# Fitting a helical minibinder to a bacterial phosphoesterase

The starting design is a helical minibinder of 72 residues with no reliably predicted position on its target, a bacterial phosphoesterase. Every structure and binding effect described here is computed rather than measured.

Target: MLMAVMSDSHDNIANMRKAVAKVREAGCEMILHCGDFVAPFMLAELDMAGIPVHGVFGNNDGDRYLLTKNALTVHKNITLHGDFGRLAADGRQVAFIHDGTIADDLAGGGRYDIVCFGHFHVWMQKKVNHTLVVNPGELLGKDDTPGFCVVDTAALLAERVLI

Starting design: QRRLDEIFDRVREELFEALLEDPSLVDRMFSEEAKEYYREAIENGQDIEDVLRSHATYLSHRLKMAVEDYLQ

Each step mutates the template, meaning the best design so far. Residues belong to the binder unless marked as the target's.

## Helix 3 and the edges of the interface

Step 1 puts leucine in place of Glu40 in helix 3, where no contacts can yet be assigned. In terms of predicted binding, this makes the binder superior to the starting design, and it becomes the template. The binder now has a defined position, although Leu40 makes no lasting target contact. The benefit may be indirect, perhaps through steadier packing of the helices.

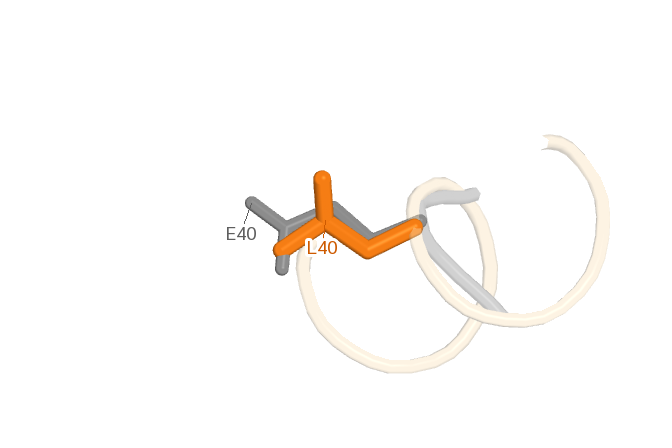
Leucine in place of Glu40, with the old side chain gray and the new one orange; target residues, blue in close-ups, are too distant to appear here. Throughout, dashed lines are the polar contacts of just the one model drawn; the text goes by what most predictions agree on, which may be fewer bonds.

Step 2 combines lysine in place of Glu36, tyrosine in place of Gln46 and serine in place of Thr57. Glu36 has no regular target partner, loop residue Gln46 rests on target Val74, and Thr57 in helix 4 lies against target Val38 and Pro40. Given these mutations, the binder is expected to bind far worse. It loses its defined position. A bulky ring in the loop could be responsible, but the three effects cannot be separated.

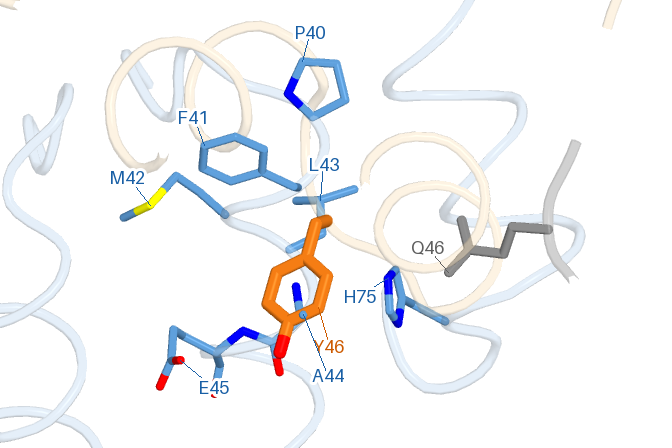
Tyrosine in place of Gln46, overlaid on the template's pose, with target Pro40 through Glu45 and His75.

Step 3 tries methionine in place of Ala18, a helix 1 residue that does not engage the target. With it, the binder is predicted to rank far below the template. No dependable complex emerges, which the contacts do not explain. The longer side chain might crowd the binder's own fold.

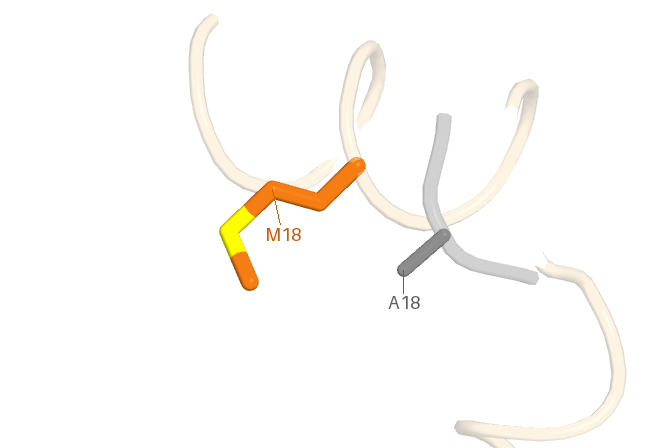
Methionine in place of Ala18, with no target residue nearby.

Step 4 introduces tyrosine in place of Asn44, which sits in helix 3 without a stable target contact. Against the template, this variant loses heavily on predicted affinity. Its placement becomes uncertain, for no reason evident in the contacts.

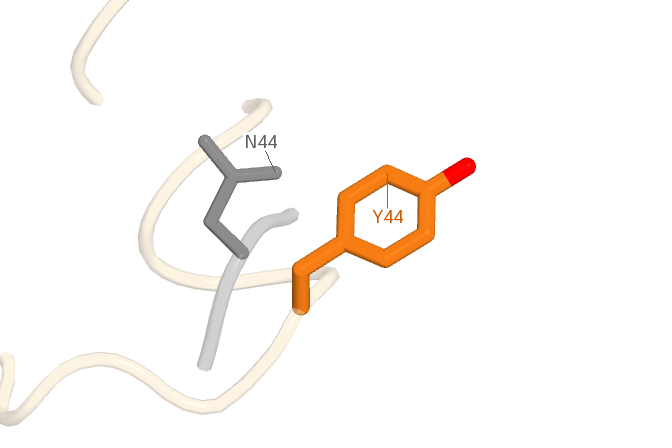
Tyrosine in place of Asn44, overlaid on the template's pose, with no target residue in range.

## Around target Phe41, Asp11 and Asn60

Step 5 brings leucine in place of Ala34, alanine in place of Arg53 and tyrosine in place of Arg62. Ala34 touches target Phe41, Arg53 leans on target Leu66, and Arg62 forms a salt bridge with target Asp11. The set is expected to weaken binding greatly. The binder no longer settles on the target. Lost charge pairing, lost packing and crowding at target Phe41 are all plausible causes.

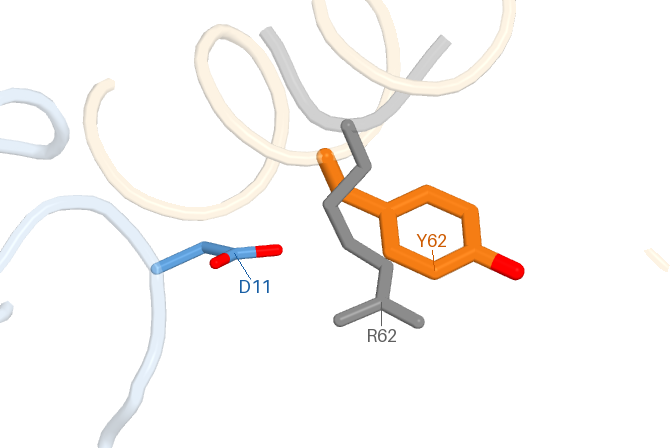
Tyrosine in place of Arg62, overlaid on the template's pose, with target Asp11.

Step 6 uses valine in place of Ala34, tyrosine in place of Asp47 and methionine in place of His55. Ala34 and His55 both lie against target Phe41, while loop residue Asp47 has no consistent target partner. The combination appears to improve predicted binding and becomes the template.

Val34 stays on target Phe41, Met55 only grazes that ring, and Tyr47 brushes target Lys69. Elsewhere, Glu33 gains a salt bridge to target Arg17, Arg12 reaches target Gly62 and Thr57 meets target Ala39, while Tyr58 leaves target Ile13. Valine may suit the aromatic ring by adding compact hydrophobic surface, though no single mutation can take the credit.

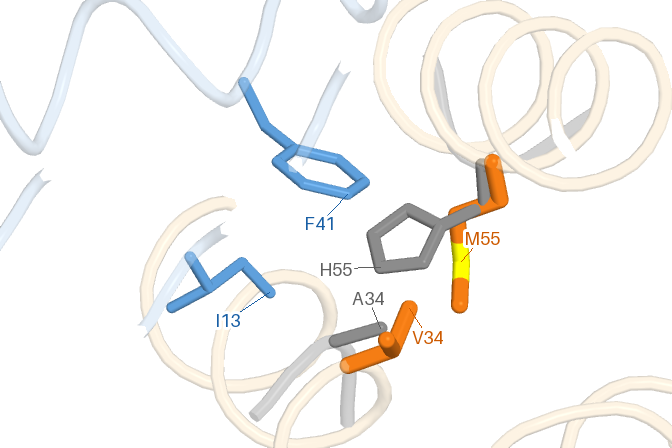
Valine in place of Ala34 and methionine in place of His55, with target Ile13 and Phe41.

Step 7 puts valine in place of Lys64, which hydrogen-bonds to target Asn60 from helix 4. In modelled binding, this leaves the binder far inferior to the template. No clear binding arrangement remains. Valine's side chain cannot make that bond and is less favorable in a helix, and either could matter.

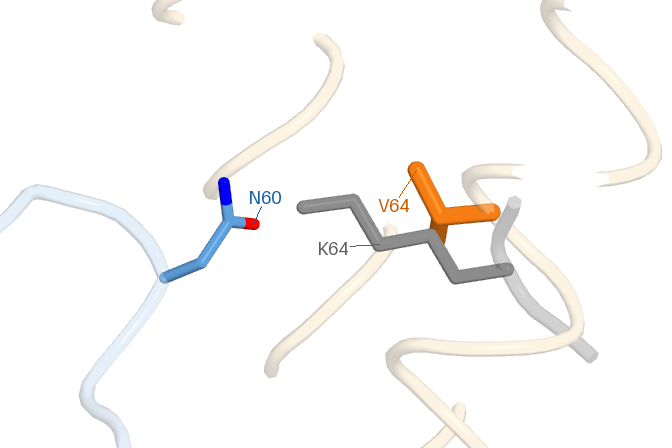
Valine in place of Lys64, with target Asn60.

Step 8 combines leucine in place of Tyr37, isoleucine in place of Gln46 and leucine in place of Ser54. Tyr37 spreads across target Ile13, Phe41, Ala44 and Glu45, hydrogen-bonding to the last. Gln46 touches target Val74, and Ser54 nestles against target Pro40 and Phe41. So changed, the binder is predicted to bind much worse, and it cannot be placed reliably. Added hydrophobicity probably cannot replace fit, since leucine lacks tyrosine's ring and hydroxyl and needs more room than serine.

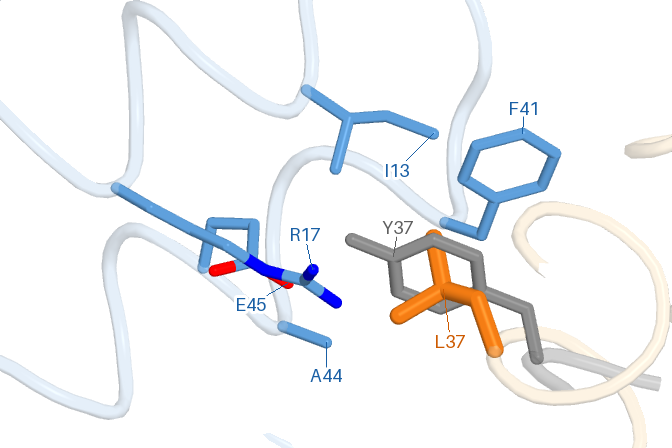
Leucine in place of Tyr37, overlaid on the template's pose, with target Ile13, Arg17, Phe41, Ala44 and Glu45.

## The periphery of the binding face

Step 9 returns to tyrosine in place of Asn44, which still lacks a stable target contact. With it, the binder is expected to rank above the template, and the mutation is kept. Tyr44 does not engage the target either, but Met55 now sits fully against target Phe41. Arg12 leaves target Gly62, and Tyr37 stops packing against target Glu45. The mutations from step 6 are all that distinguish this variant from that of step 4, so the effect seems to depend on the surrounding sequence.

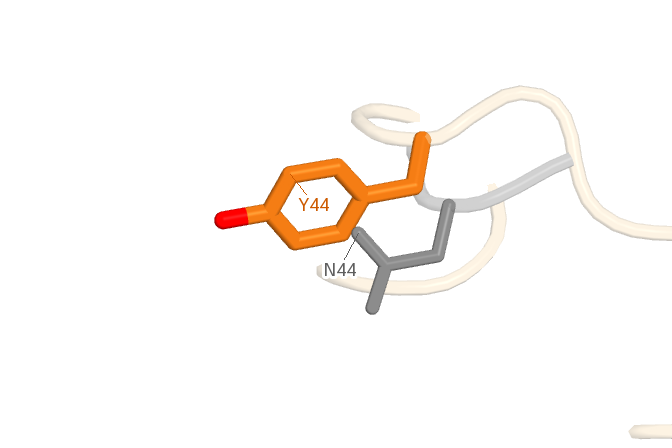
Tyrosine in place of Asn44, with no target residue close enough to draw.

Step 10 tries arginine in place of Glu14, a helix 1 residue with no persistent hold on the target. The variant loses by a wide margin on modelled affinity and has no trustworthy position on the target. Contacts offer no explanation, though reversing the charge might upset the binder internally.

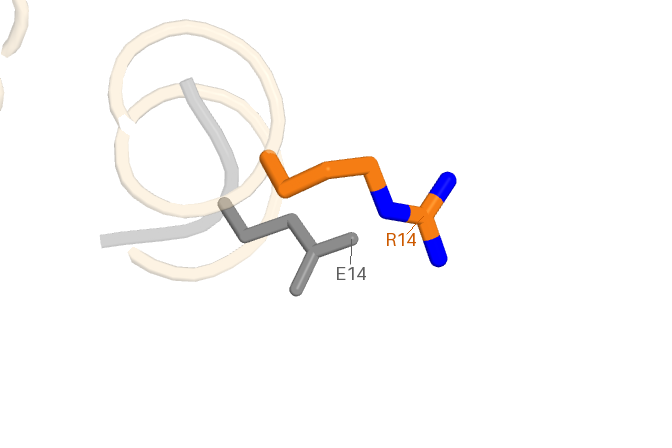
Arginine in place of Glu14, with no target residue nearby.

Step 11 puts aspartate in place of Glu32, a helix 3 residue without a regular target partner. This is expected to weaken binding sharply. The complex becomes ill-defined, although no direct contact is at stake. Aspartate's lower helix propensity is one possible reason.

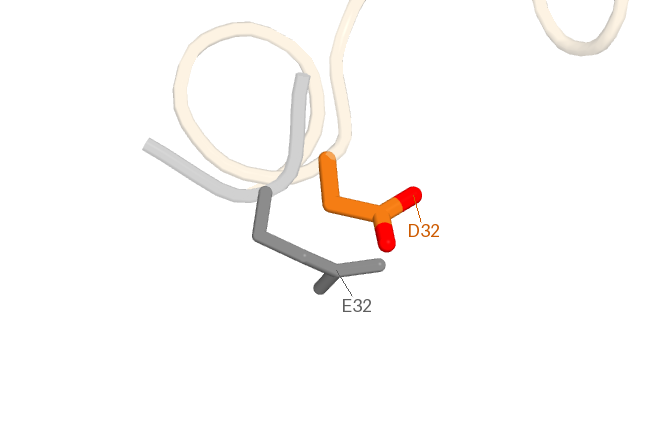
Aspartate in place of Glu32, with no target residue in range.

Step 12 brings arginine in place of Glu6, lysine in place of Glu36 and alanine in place of Tyr70. None of the old residues consistently touches the target. The set appears to have little effect on predicted binding, so the template stays. The new side chains also remain unengaged. Glu33 gains packing against target Arg17 and Tyr37 against target Ala44, while Arg53 loses a salt bridge to target Asp63. These shifts may cancel out or simply matter little.

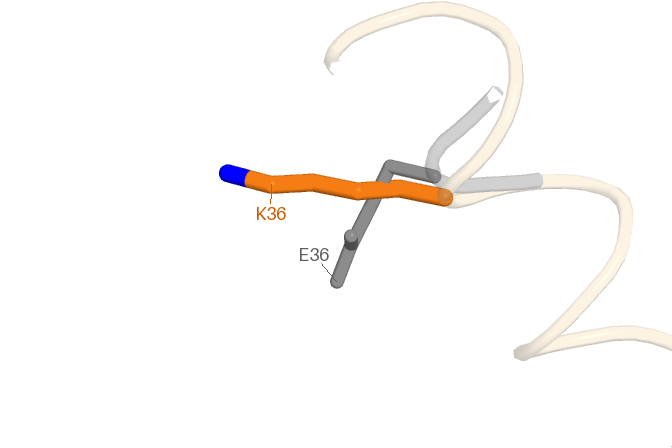
Lysine in place of Glu36, with no target residue close enough to draw.

## Helix 4 and its neighbors on the target surface

Step 13 introduces methionine in place of Tyr58, which lies against target Asp11 and Phe41. This is predicted to make the binder much poorer than the template. It finds no settled position, which suggests that a flexible chain cannot stand in for the broad, rigid ring.

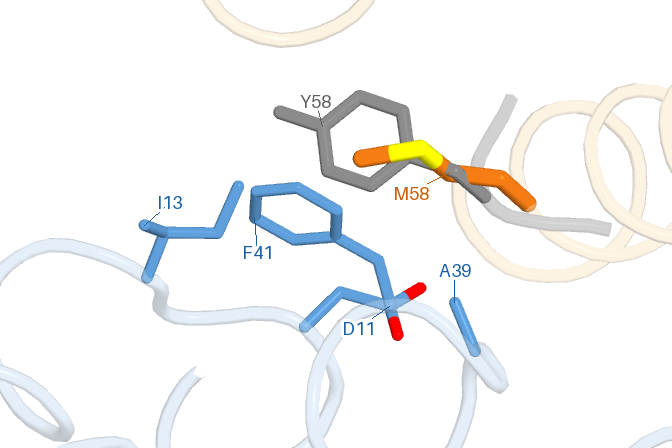
Methionine in place of Tyr58, with target Asp11, Ile13, Ala39 and Phe41.

Step 14 combines arginine in place of Glu6, arginine in place of Ile7 and serine in place of Thr57. The two helix 1 residues have no lasting target contact, while Thr57 covers target Val38, Ala39 and Pro40. Given these mutations, the binder is predicted to bind better, and all three enter the template.

Neither arginine engages the target, and Ser57 keeps only target Ala39. Arg12 regains target Gly62, while Met65 eases away from target Leu140. The arginines might complement the target's overall negative charge, but the contacts do not establish a cause. Serine at 57 was also present in step 2, so it is evidently acceptable in at least some company.

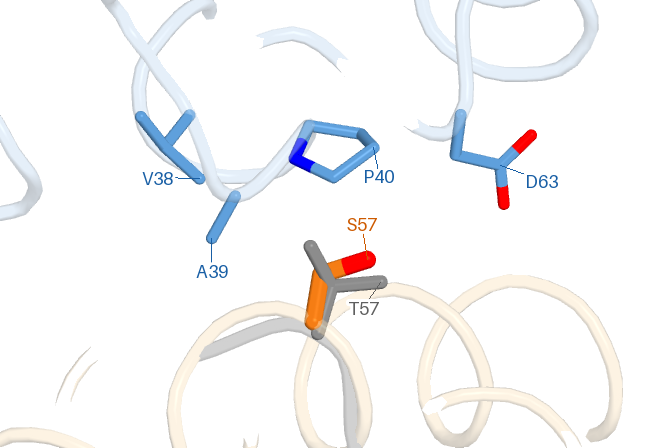
Serine in place of Thr57, with target Val38, Ala39, Pro40 and Asp63.

Step 15 puts tyrosine in place of Met65, which just skims target His10 and Leu140. With it, the binder is expected to fall far below the template. No convincing complex forms, perhaps because a rigid ring cannot adapt to this edge as methionine can.

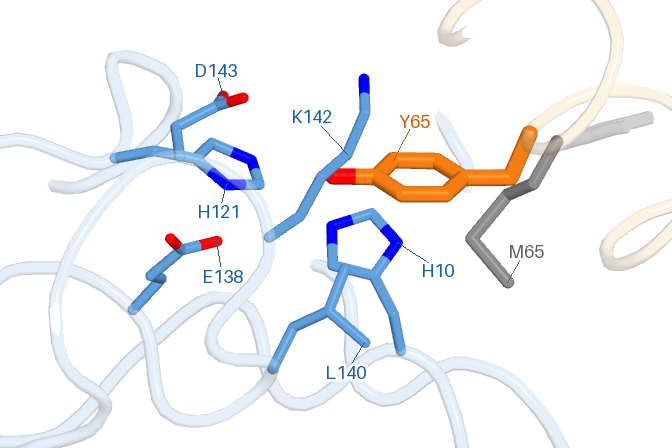
Tyrosine in place of Met65, with target residues including His10, Leu140 and Lys142.

Step 16 uses glutamate in place of Asp9, phenylalanine in place of Tyr47 and threonine in place of Arg53. Asp9 lightly touches target Gly62, and Tyr47 brushes target Lys69. Arg53 pairs with target Asp63 and rests on target Leu66. The variant loses badly on predicted affinity, and its position is unresolved. Removing Arg53 is a reasonable suspect, as in step 5, but is never isolated. Since its salt bridge disappeared harmlessly in step 12, its packing may matter more.

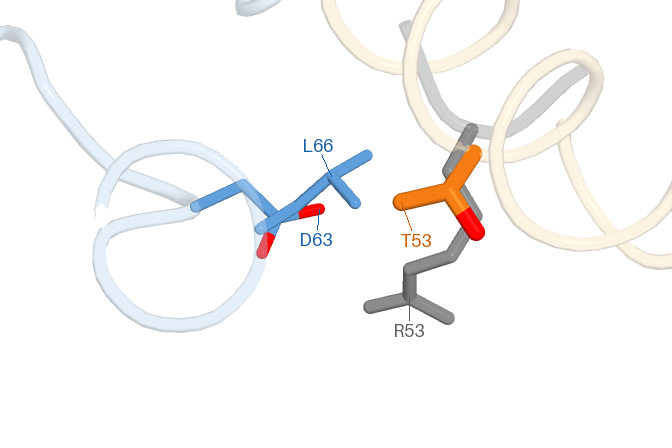
Threonine in place of Arg53, overlaid on the template's pose, with target Asp63 and Leu66.

Step 17 brings glutamate in place of Arg12, aspartate in place of Glu33 and phenylalanine in place of Tyr37. Arg12 touches target Gly62, and Glu33 lies on target Ile13 while pairing with target Arg17. Tyr37 contacts target Ile13 and Phe41 and hydrogen-bonds to target Glu45. The mutations are expected to weaken binding severely. No reliable arrangement survives. The missing hydroxyl, the shorter acid and the reversed charge could each contribute.

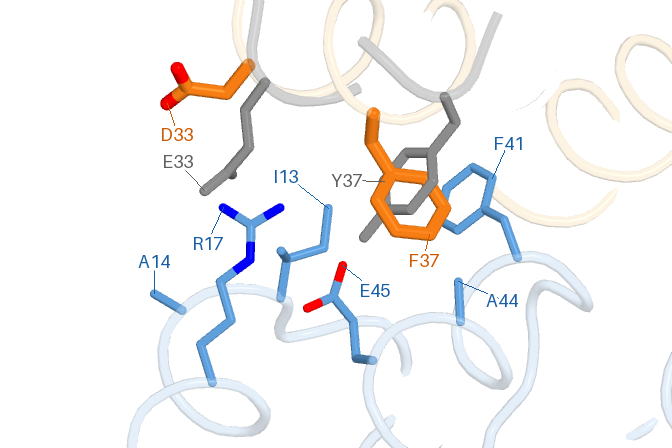
Phenylalanine in place of Tyr37 and aspartate in place of Glu33, overlaid on the template's pose, with target residues including Ile13, Arg17, Phe41 and Glu45.

Step 18 tries arginine in place of Ser54, which fits against target Pro40 and Phe41 and hydrogen-bonds to the latter's backbone. This appears to impair predicted binding greatly. The binder has no definite seat, probably because arginine is too large for so close an approach. That reading also fits the leucine tried here in step 8.

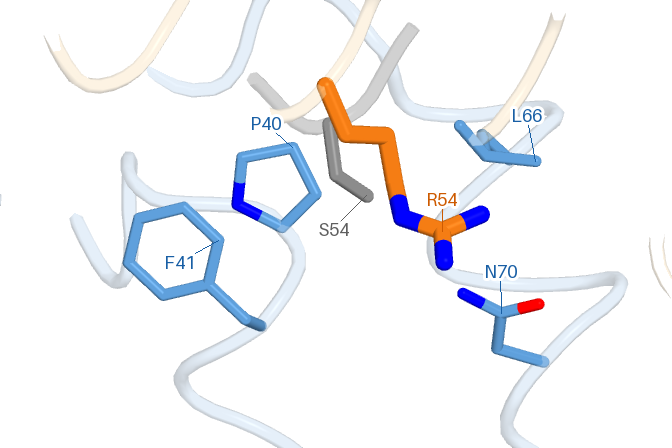
Arginine in place of Ser54, with target Pro40, Phe41, Leu66 and Asn70.

## The interface as a whole

The best design comes from step 14. It carries Arg6, Arg7, Val34, Leu40, Tyr44, Tyr47, Met55 and Ser57, and is predicted to bind far better than the start, with a confidently modelled interface.

Best design: QRRLDRRFDRVREELFEALLEDPSLVDRMFSEEVKEYYRLAIEYGQYIEDVLRSMASYLSHRLKMAVEDYLQ

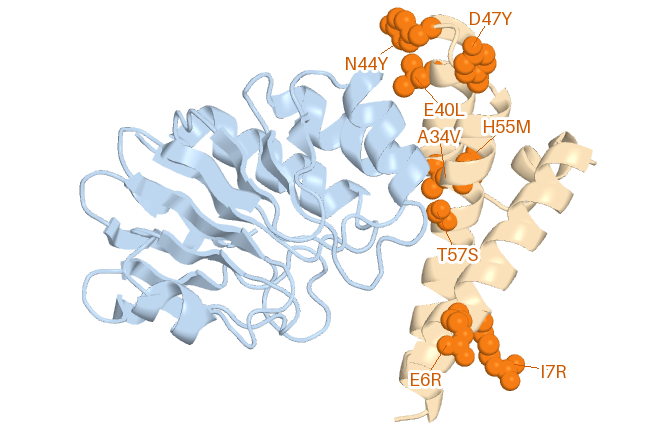
The final complex, with the target pale blue, the binder pale orange and side chains that differ from the start as orange spheres.

The predictions favor a binder whose helices 3 and 4 surround target Phe41, with a compact hydrophobic residue at 34, tyrosines at 37 and 58, and a small hydrogen-bonding residue at 54. A small side chain at 57 fits against target Ala39.

Around that center, they favor matched polar partners: Glu33 for target Arg17, the Tyr37 hydroxyl for target Glu45, His61 for target His10, Lys64 for target Asn60 and Asp69 for target Lys142. Asp50 and Arg53 both rest on target Leu66 while pairing with target Lys69 and Asp63, respectively. Single mutations support keeping Ser54, Tyr58, Lys64 and Met65, whereas the other assignments rest on grouped mutations or modelled contacts alone.

The predictions disfavor bulk at 54, tyrosine at 65, and loss of the ring at 58 or the hydrogen bond at 64. They also favor leaving Glu14, Ala18 and Glu32 alone, and rechecking peripheral mutations on each new template, since a residue can matter without touching the target.